User: A phenylalanine sits on a helix of Putative VP5, in the site considered here for a nanobody (VHH). How should I judge mutations in that nanobody?

Target sequence: MKYGIYAIFDAVSGVFTAPTIDLADSAAARNFRKMCADAGSMVNFAPADFAIYRIGDFDVETGAITPLSPVMCVLRGSDVKGDENV

Starting nanobody: EVQLVESGGGLVQPGGSLRLSCAASGRTPVFRAMAWYRQAPGKGRELVAGILLSRSTLYADSVKGRFTISRDNAKNTLYLQMNSLRPEDTAVYYCAAAKLFRFGGRVDDPDSFDYWGQGTLVTVSS

A model of the two together, with the target as the first chain:
């Protein structure tokens, strides 16, 4: 059983966050959209500067990590259309 | 070893201005986020303002329009220009810095920051 390894890229600083694991790209994308809309989140400051990438796979049965080459952009902050309803 | 040292605090009359500075000592990496926090007597530590390496900023509602956060990335220095000061702004002001974004990190969560200064006292009174 393989999970995705995800990290958020900051285009201004040129570096990724520490990585995390999620069940699938769609789950990681949902969480990233939530961060883009969440006041106080660092990503919320300027969502267009950030994108979430899948950088590898994690096998929960073996503990194996397989890096992606190249890493795959899952969702760009510039493409997130937040609903700011009060 | 990284140390943050605040300066610029003091006593000021209501309506006055102060400029706080925070210098990082040692061989420091580029901080991805920096912030000013404050703690008034009998209250918890609260976010005043945050700034990212991109210079994107966040302000607490209570200071919007009066305070300006800025950073000098070359000098690794953080500033807070405080105008139109009120007695309610009286607090110890702390400089905070984060070296790496934590996945899901928040500027309004003190646990997001790796480094803290010792604080500088600002007193606003007649």
């Amino acid at each position: 059983m393989k999970y995705g390894i995800y990290a958020i890229f900051d285009a201004v600083s040129g570096v990724f966050t520490a990585p995390t694991i999620d069940l699938a790209d769609s789950a990681a994308a949902r969480n990233f959209r939530k961060m883009c809309a969440d006041a106080g989140s660092m990503v919320n400051f300027a969502p267009a500067d950030f994108a979430i990438y899948r950088i590898g796979d994690f096998d929960v049965e073996t503990g194996a990590i397989t890096p992606l080459s190249p890493v795959m952009c899952v969702l760009r902050g510039s493409d997130v259309k937040g609903d700011e309803n009060v | 070893e990284v140390q943050l040292v605040e300066s610029g605090g003091g006593l000021v009359q209501p309506g006055g201005s102060l400029r706080l500075s925070c210098a990082a000592s040692g061989r420091t990496p580029v901080f991805r986020a920096m912030a000013w926090y404050r703690q008034a007597p009998g209250k918890g530590r609260e976010l005043v303002a945050g700034i990212l390496l991109s210079r994107s900023t966040l302000y607490a509602d209570s200071v919007k329009g009066r305070f300006t956060i800025s950073r000098d990335n070359a000098k690794n220095t953080l500033y807070l220009q405080m105008n139109s000061l009120r007695p309610e702004d009286t607090a110890v002001y702390y400089c905070a810095a984060a070296k790496l974004f934590r996945f899901g990190g928040r500027v309004d969560d003190p646990d997001s920051f790796d480094y803290w200064g010792q604080g500088t006292l600002v007193t606003v009174s007649s």

Expert: Compare each trial with the template, meaning the best design so far. None of these binders has been made or assayed, so all structures and binding effects are predictions. Numbering runs sequentially along each chain and follows no antibody scheme.

User: What does Arg106→Asn do in the binder's CDR3 loop?

Expert: The predicted effect is negative. A long, positive side chain becomes a short, neutral amide. The starting design has no reliable placement on the target, and neither does this variant, so no contact can explain the drop.

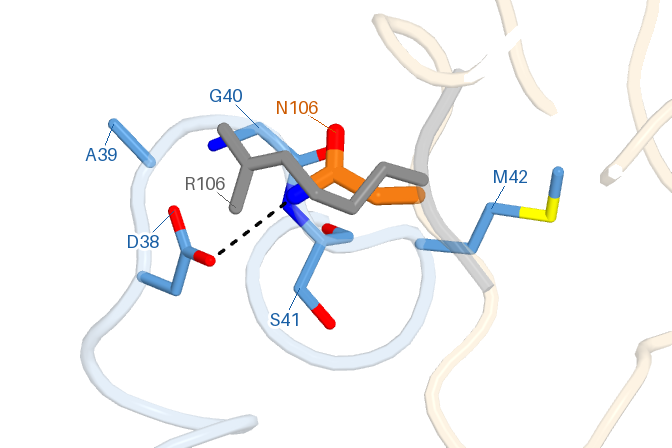
Arg106→Asn, with the old side chain in gray, the new one in orange, and target residues including Asp38 and Gly40 in blue. Dashes in these pictures mark polar contacts in a single prediction; some don't hold up in repeat predictions, and the text doesn't count them.

User: And Ser56→Trp, in CDR2?

Expert: It scores below the template. Tryptophan offers far more hydrophobic surface than serine and needs far more room, but the binding mode is too uncertain to say whether either matters.

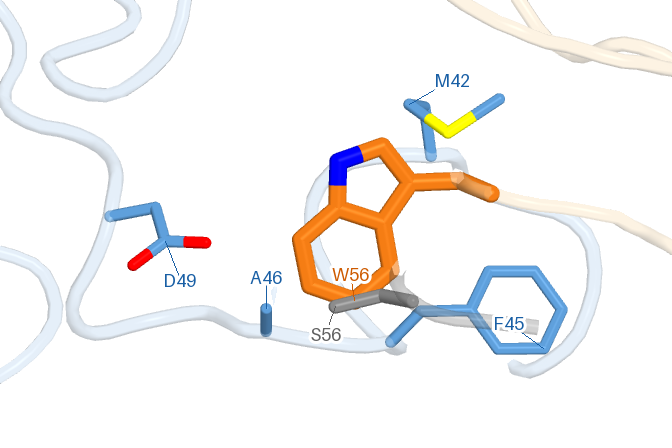
Ser56→Trp beside target Met42, Phe45, Ala46 and Asp49.

User: What about Ser54→Leu in the same loop?

Expert: This is predicted to be harmful. It exchanges a small hydroxyl-bearing side chain for a branched hydrocarbon, and the nanobody's position stays unresolved, leaving the cause open.

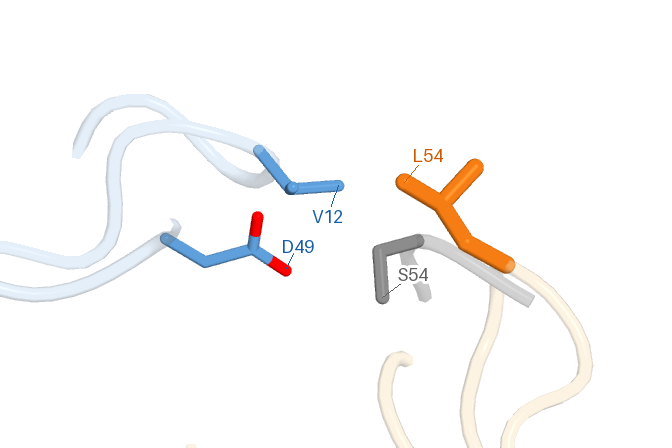
Ser54→Leu with target Val12 and Asp49.

User: How does Arg106→Glu fare?

Expert: It is predicted to diminish binding. Both removing and reversing the charge do worse, which suggests that arginine is useful here, though these uncertain models cannot identify a partner for it.

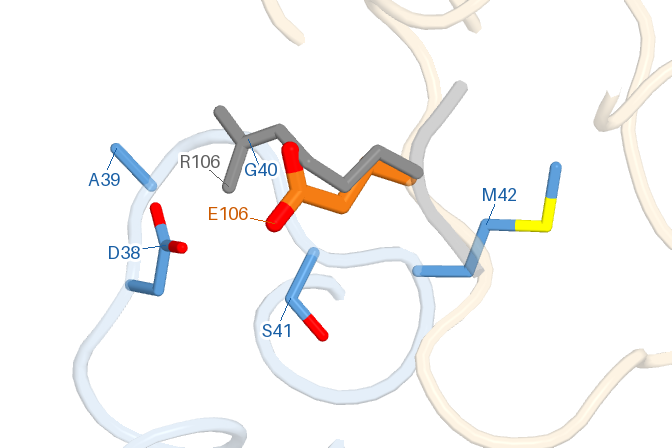
Arg106→Glu alongside the target stretch from Asp38 to Met42.

User: What happens with Phe103→Asn in CDR3?

Expert: The variant scores below the template. Losing an aromatic ring may remove useful hydrophobic surface, but without a trustworthy complex that inference rests on chemistry alone.

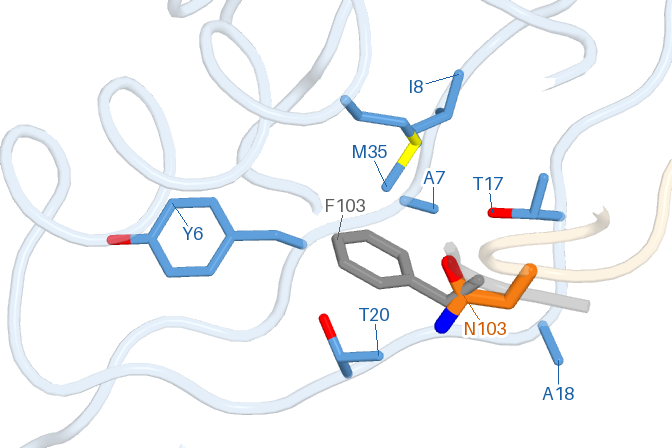
Phe103→Asn among target residues including Ile8, Thr17, Thr20 and Met35.

User: And Arg32→Asp, in CDR1?

Expert: Its predicted effect is negative, so the starting design remains the template. A short acid replaces a long base, and there are still no dependable contacts to interpret.

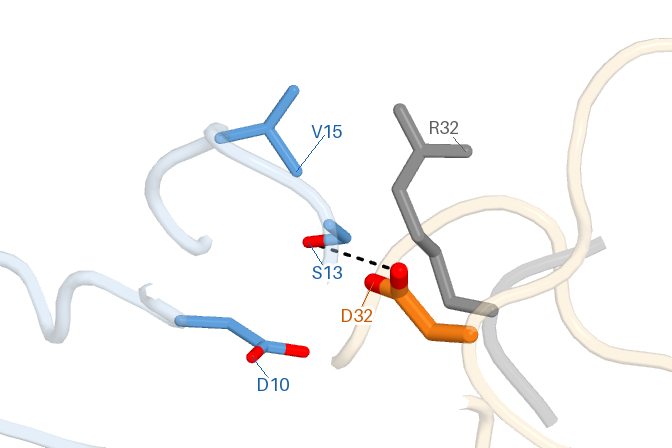
Arg32→Asp with target Asp10, Ser13 and Val15.

User: What about Arg32→Tyr?

Expert: It is predicted to boost binding greatly, and this variant becomes the template. The nanobody now takes up a well-defined position. Its Tyr32 hydrogen-bonds to target Asp10 and lies against that residue, Val15 and Met42. Tyrosine plausibly suits this mixed patch because it offers both a hydrogen-bond donor for the carboxylate and a broad ring for the nonpolar side chains. Neither arginine nor aspartate has that combination.

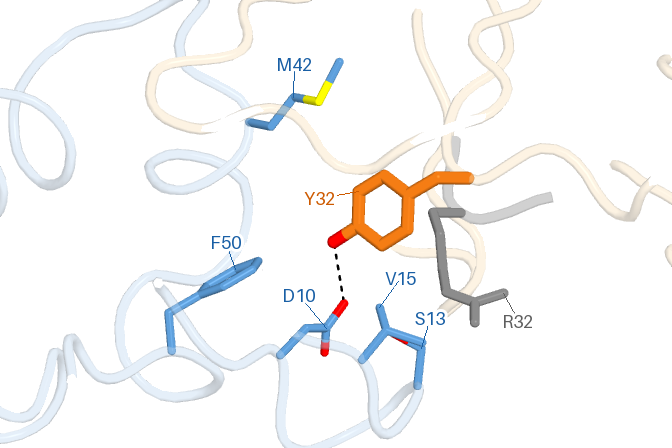
Arg32→Tyr with target residues including Asp10, Val15 and Met42.

User: What does Leu58→Met do in CDR2?

Expert: It is predicted to be helpful and is carried forward. Both side chains rest against target Phe45, the helical phenylalanine you mention. Unbranched methionine may adapt more easily to the ring, but the partner is the same, so the contacts do not establish a reason.

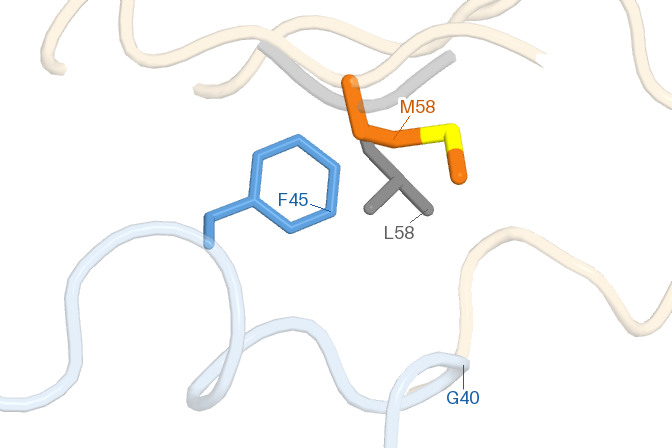
Leu58→Met near target Gly40 and Phe45.

User: And the same exchange elsewhere in CDR2, Leu52→Met?

Expert: That scores far below the template. Like leucine, methionine touches target Met42 and Phe45, but binder Tyr32 loses its packing against target Asp10. Since binder positions 32 and 52 both meet target Met42, leucine's shape may help seat the tyrosine. Leu52 stays.

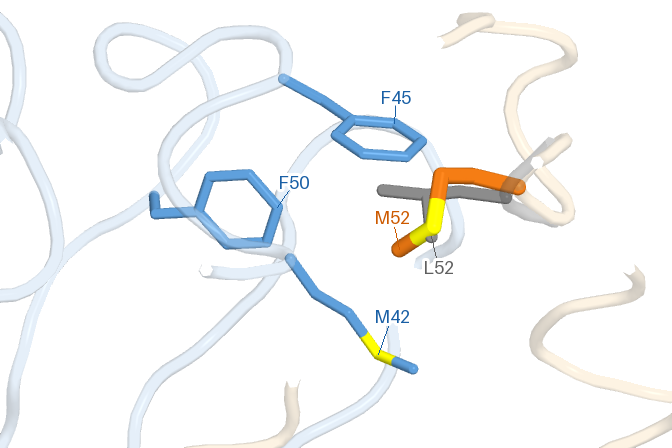
Leu52→Met with target Met42, Phe45 and Phe50.

User: What comes of Tyr32→His + Gly104→Val, in CDR1 and CDR3?

Expert: The predicted effect is strongly negative. In the template, Tyr32 engages target Asp10, Val15 and Met42, while Gly104 only grazes target Met35. With both mutations, the nanobody no longer has a credible docking position. Histidine has a shorter reach than tyrosine, and valine restricts a backbone that glycine leaves flexible, but this trial cannot divide the blame.

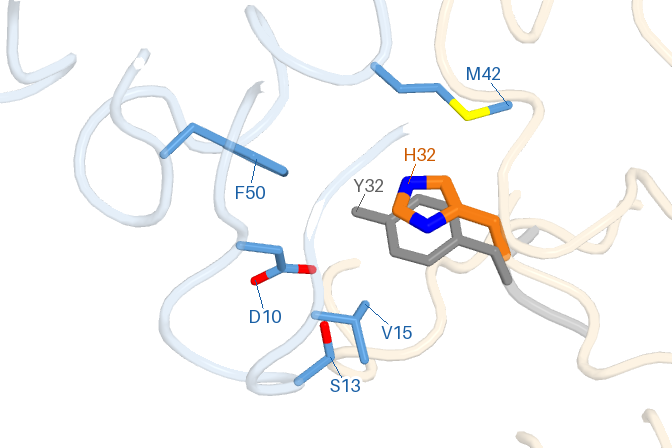
The Tyr32→His half of the pair, with target residues including Asp10, Val15 and Met42.

User: How about Asp108→Tyr in CDR3?

Expert: It is predicted to be very harmful. Either residue sits against target Gly40, so the contacts do not account for the loss. The added bulk or the missing negative charge might disturb the loop, but that is conjecture.

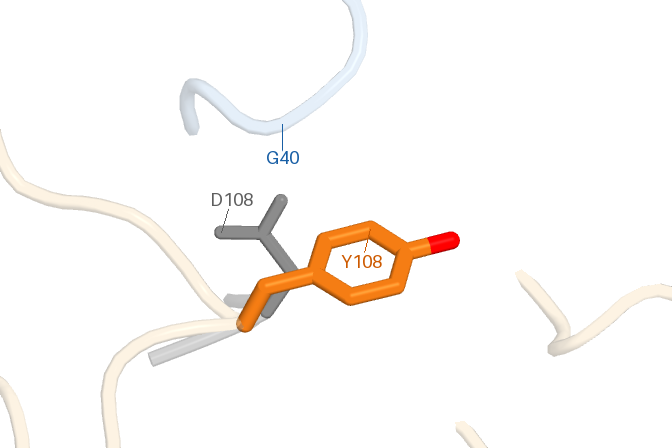
Asp108→Tyr next to target Gly40.

User: What does Tyr32→His do by itself?

Expert: It is predicted to diminish binding sharply. Histidine keeps the contact with target Val15 but loses the hydrogen bond to Asp10 and the packing against Asp10 and Met42. CDR3 changes too: binder Phe101 parts from target Ile8, binder Phe103 from target Thr17, and binder Val107 from target Met42. A new contact between binder Leu100 and target Ala18 does not compensate.

Histidine alone is therefore enough for a large loss. The smaller ring seems unable to span the patch that tyrosine covers, and Tyr32 is retained.

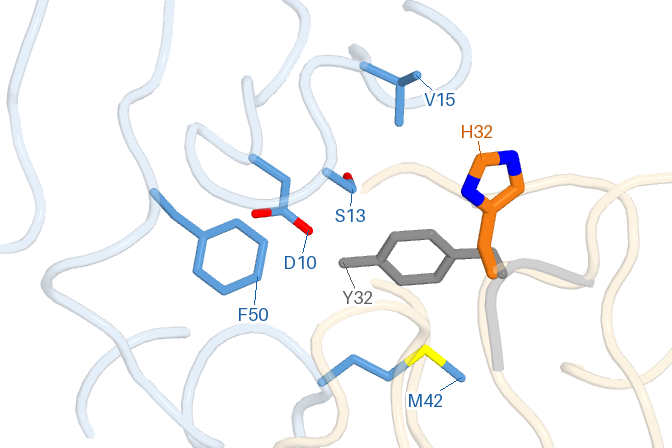
Tyr32→His alone, with target Asp10, Ser13, Val15, Met42 and Phe50.

User: What about Met58→Lys + Phe103→Tyr?

Expert: The pair scores above the template, and both mutations are carried forward. Lys58 preserves the contact with target Phe45, adds packing against Asn44, and hydrogen-bonds to Asn44 and the backbone of Ala39. Its hydrocarbon stem can lie along a ring much as methionine does, while its amino group reaches polar partners.

Binder Tyr103 keeps phenylalanine's contacts with target Ile8, Thr20, Met35 and Ile52, but gives up those with Tyr6, Ala7 and Thr17. Elsewhere, binder Ser54 gains a backbone hydrogen bond to target Ser13. The new bonds are a plausible source of the gain, but neither mutation appears alone, so the credit belongs to the pair.

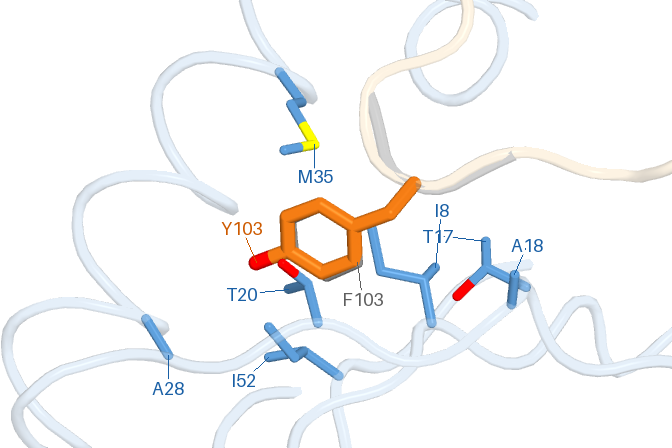
The Phe103→Tyr half of the pair, with target residues including Ile8, Thr20, Met35 and Ile52.

User: How does Ser56→Asp fare in CDR2?

Expert: The predicted effect is negative. Aspartate still touches target Phe45, as serine does, but it brings a negative charge close to target Asp49, so repulsion is a likely contributor. Charge cannot explain the earlier loss with tryptophan, and together the trials suggest that this position prefers something both small and neutral.

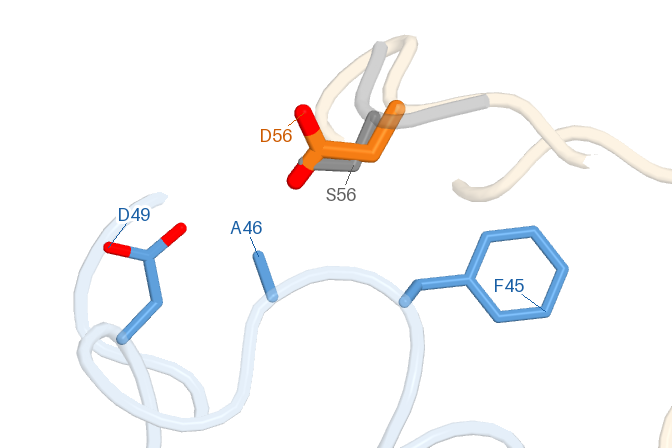
Ser56→Asp beside target Phe45, Ala46 and Asp49.

User: And Arg106→Gln + Val107→Gln in CDR3?

Expert: Together they are predicted to be very harmful. The salt bridge from binder Arg106 to target Asp38 gives way to a hydrogen bond from neutral glutamine, although contact with target Gly40 persists. Binder Gln107 keeps valine's main-chain hydrogen bond with target Gly40 and its contact with Phe45, while binder Asp108 loses touch with target Gly40.

Losing the charge pair would fit the earlier results for asparagine and glutamate at position 106. A polar amide may also be a poorer neighbor for target Phe45 than valine is. The two effects cannot be separated here.

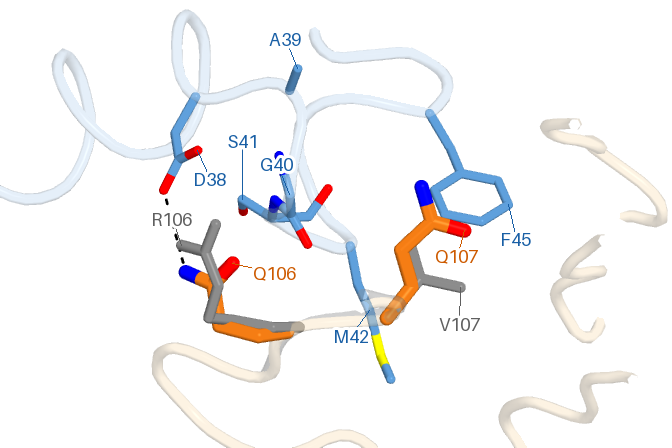
Arg106→Gln + Val107→Gln with target residues including Asp38, Gly40 and Phe45.

User: What happens with Tyr103→Ser?

Expert: It scores below the template. Tyrosine reaches target Ile8, Thr20, Met35 and Ile52, whereas serine meets only Thr17. Serine keeps a hydroxyl but probably leaves this largely hydrophobic patch underfilled. Along with the earlier asparagine variant, this points to the aromatic ring as the valuable feature.

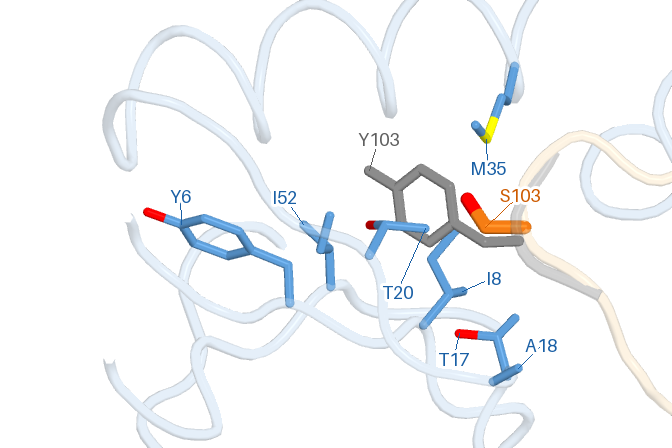
Tyr103→Ser among target residues including Ile8, Thr17, Thr20, Met35 and Ile52.

User: What does Thr57→Val do in CDR2?

Expert: It is predicted to be harmless, scoring about level with the template, which stays as it is. The two side chains are similar in size and each only brushes target Phe45, so trading a hydroxyl for a methyl group probably changes little at the interface.

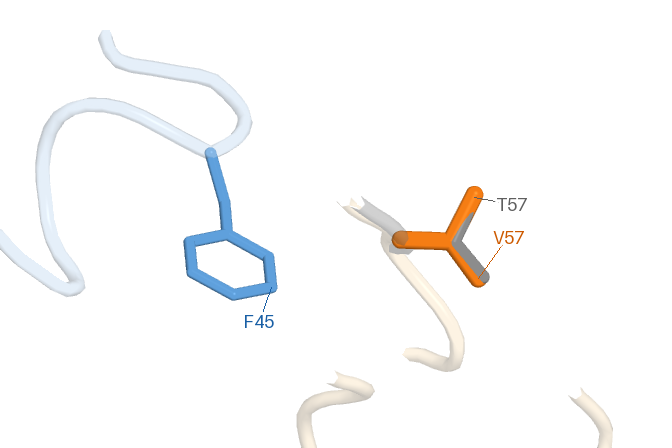
Thr57→Val near target Phe45.

User: Which design is best overall, and what does this target want from a binder?

Expert: The best differs from the start by Arg32→Tyr + Leu58→Lys + Phe103→Tyr. It scores far above the starting design, and its interface is predicted with confidence.

Final nanobody: EVQLVESGGGLVQPGGSLRLSCAASGRTPVFYAMAWYRQAPGKGRELVAGILLSRSTKYADSVKGRFTISRDNAKNTLYLQMNSLRPEDTAVYYCAAAKLFRYGGRVDDPDSFDYWGQGTLVTVSS

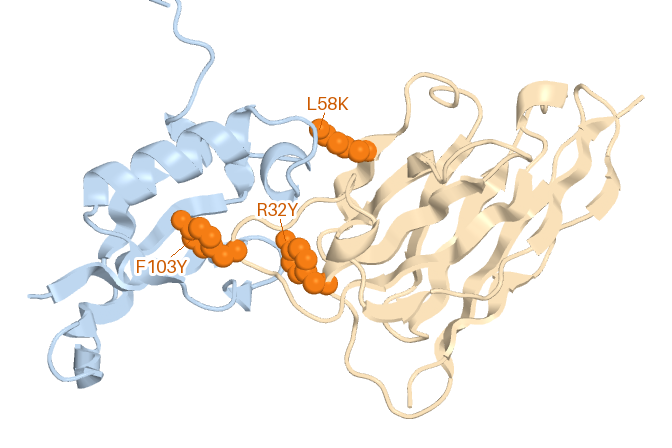
The whole final complex, with the target in pale blue, the binder in pale orange, and the side chains that differ from the start as orange spheres.

The predictions favor tyrosine at binder position 32, where one side chain bonds to target Asp10 and covers Val15 and Met42. In CDR3 they favor an aromatic ring at 103, facing target Ile8, Met35 and Ile52, and arginine at 106, paired with target Asp38. Binder Phe101 adds packing against target Ile8, Asp10, Thr17 and Phe50, though no trial varies it. The loop also pairs backbone to backbone, with binder Phe101, Gly105 and Val107 bonding to target Ala18, Met42 and Gly40, respectively.

Around target Phe45, the favored binder has leucine at 52, a small neutral residue at 56, valine at 107 and a long side chain at 58. There, lysine adds hydrogen bonds, although its benefit is seen only together with Tyr103. Position 57 accepts either threonine or valine.

The predictions argue against histidine or the charged residues arginine and aspartate at binder position 32, small polar residues at 103, and removing the positive charge at 106. They also disfavor an acid at 56, close to target Asp49, as well as methionine at 52 and tyrosine at 108, even though those two touch the same target residues as the side chains they replace.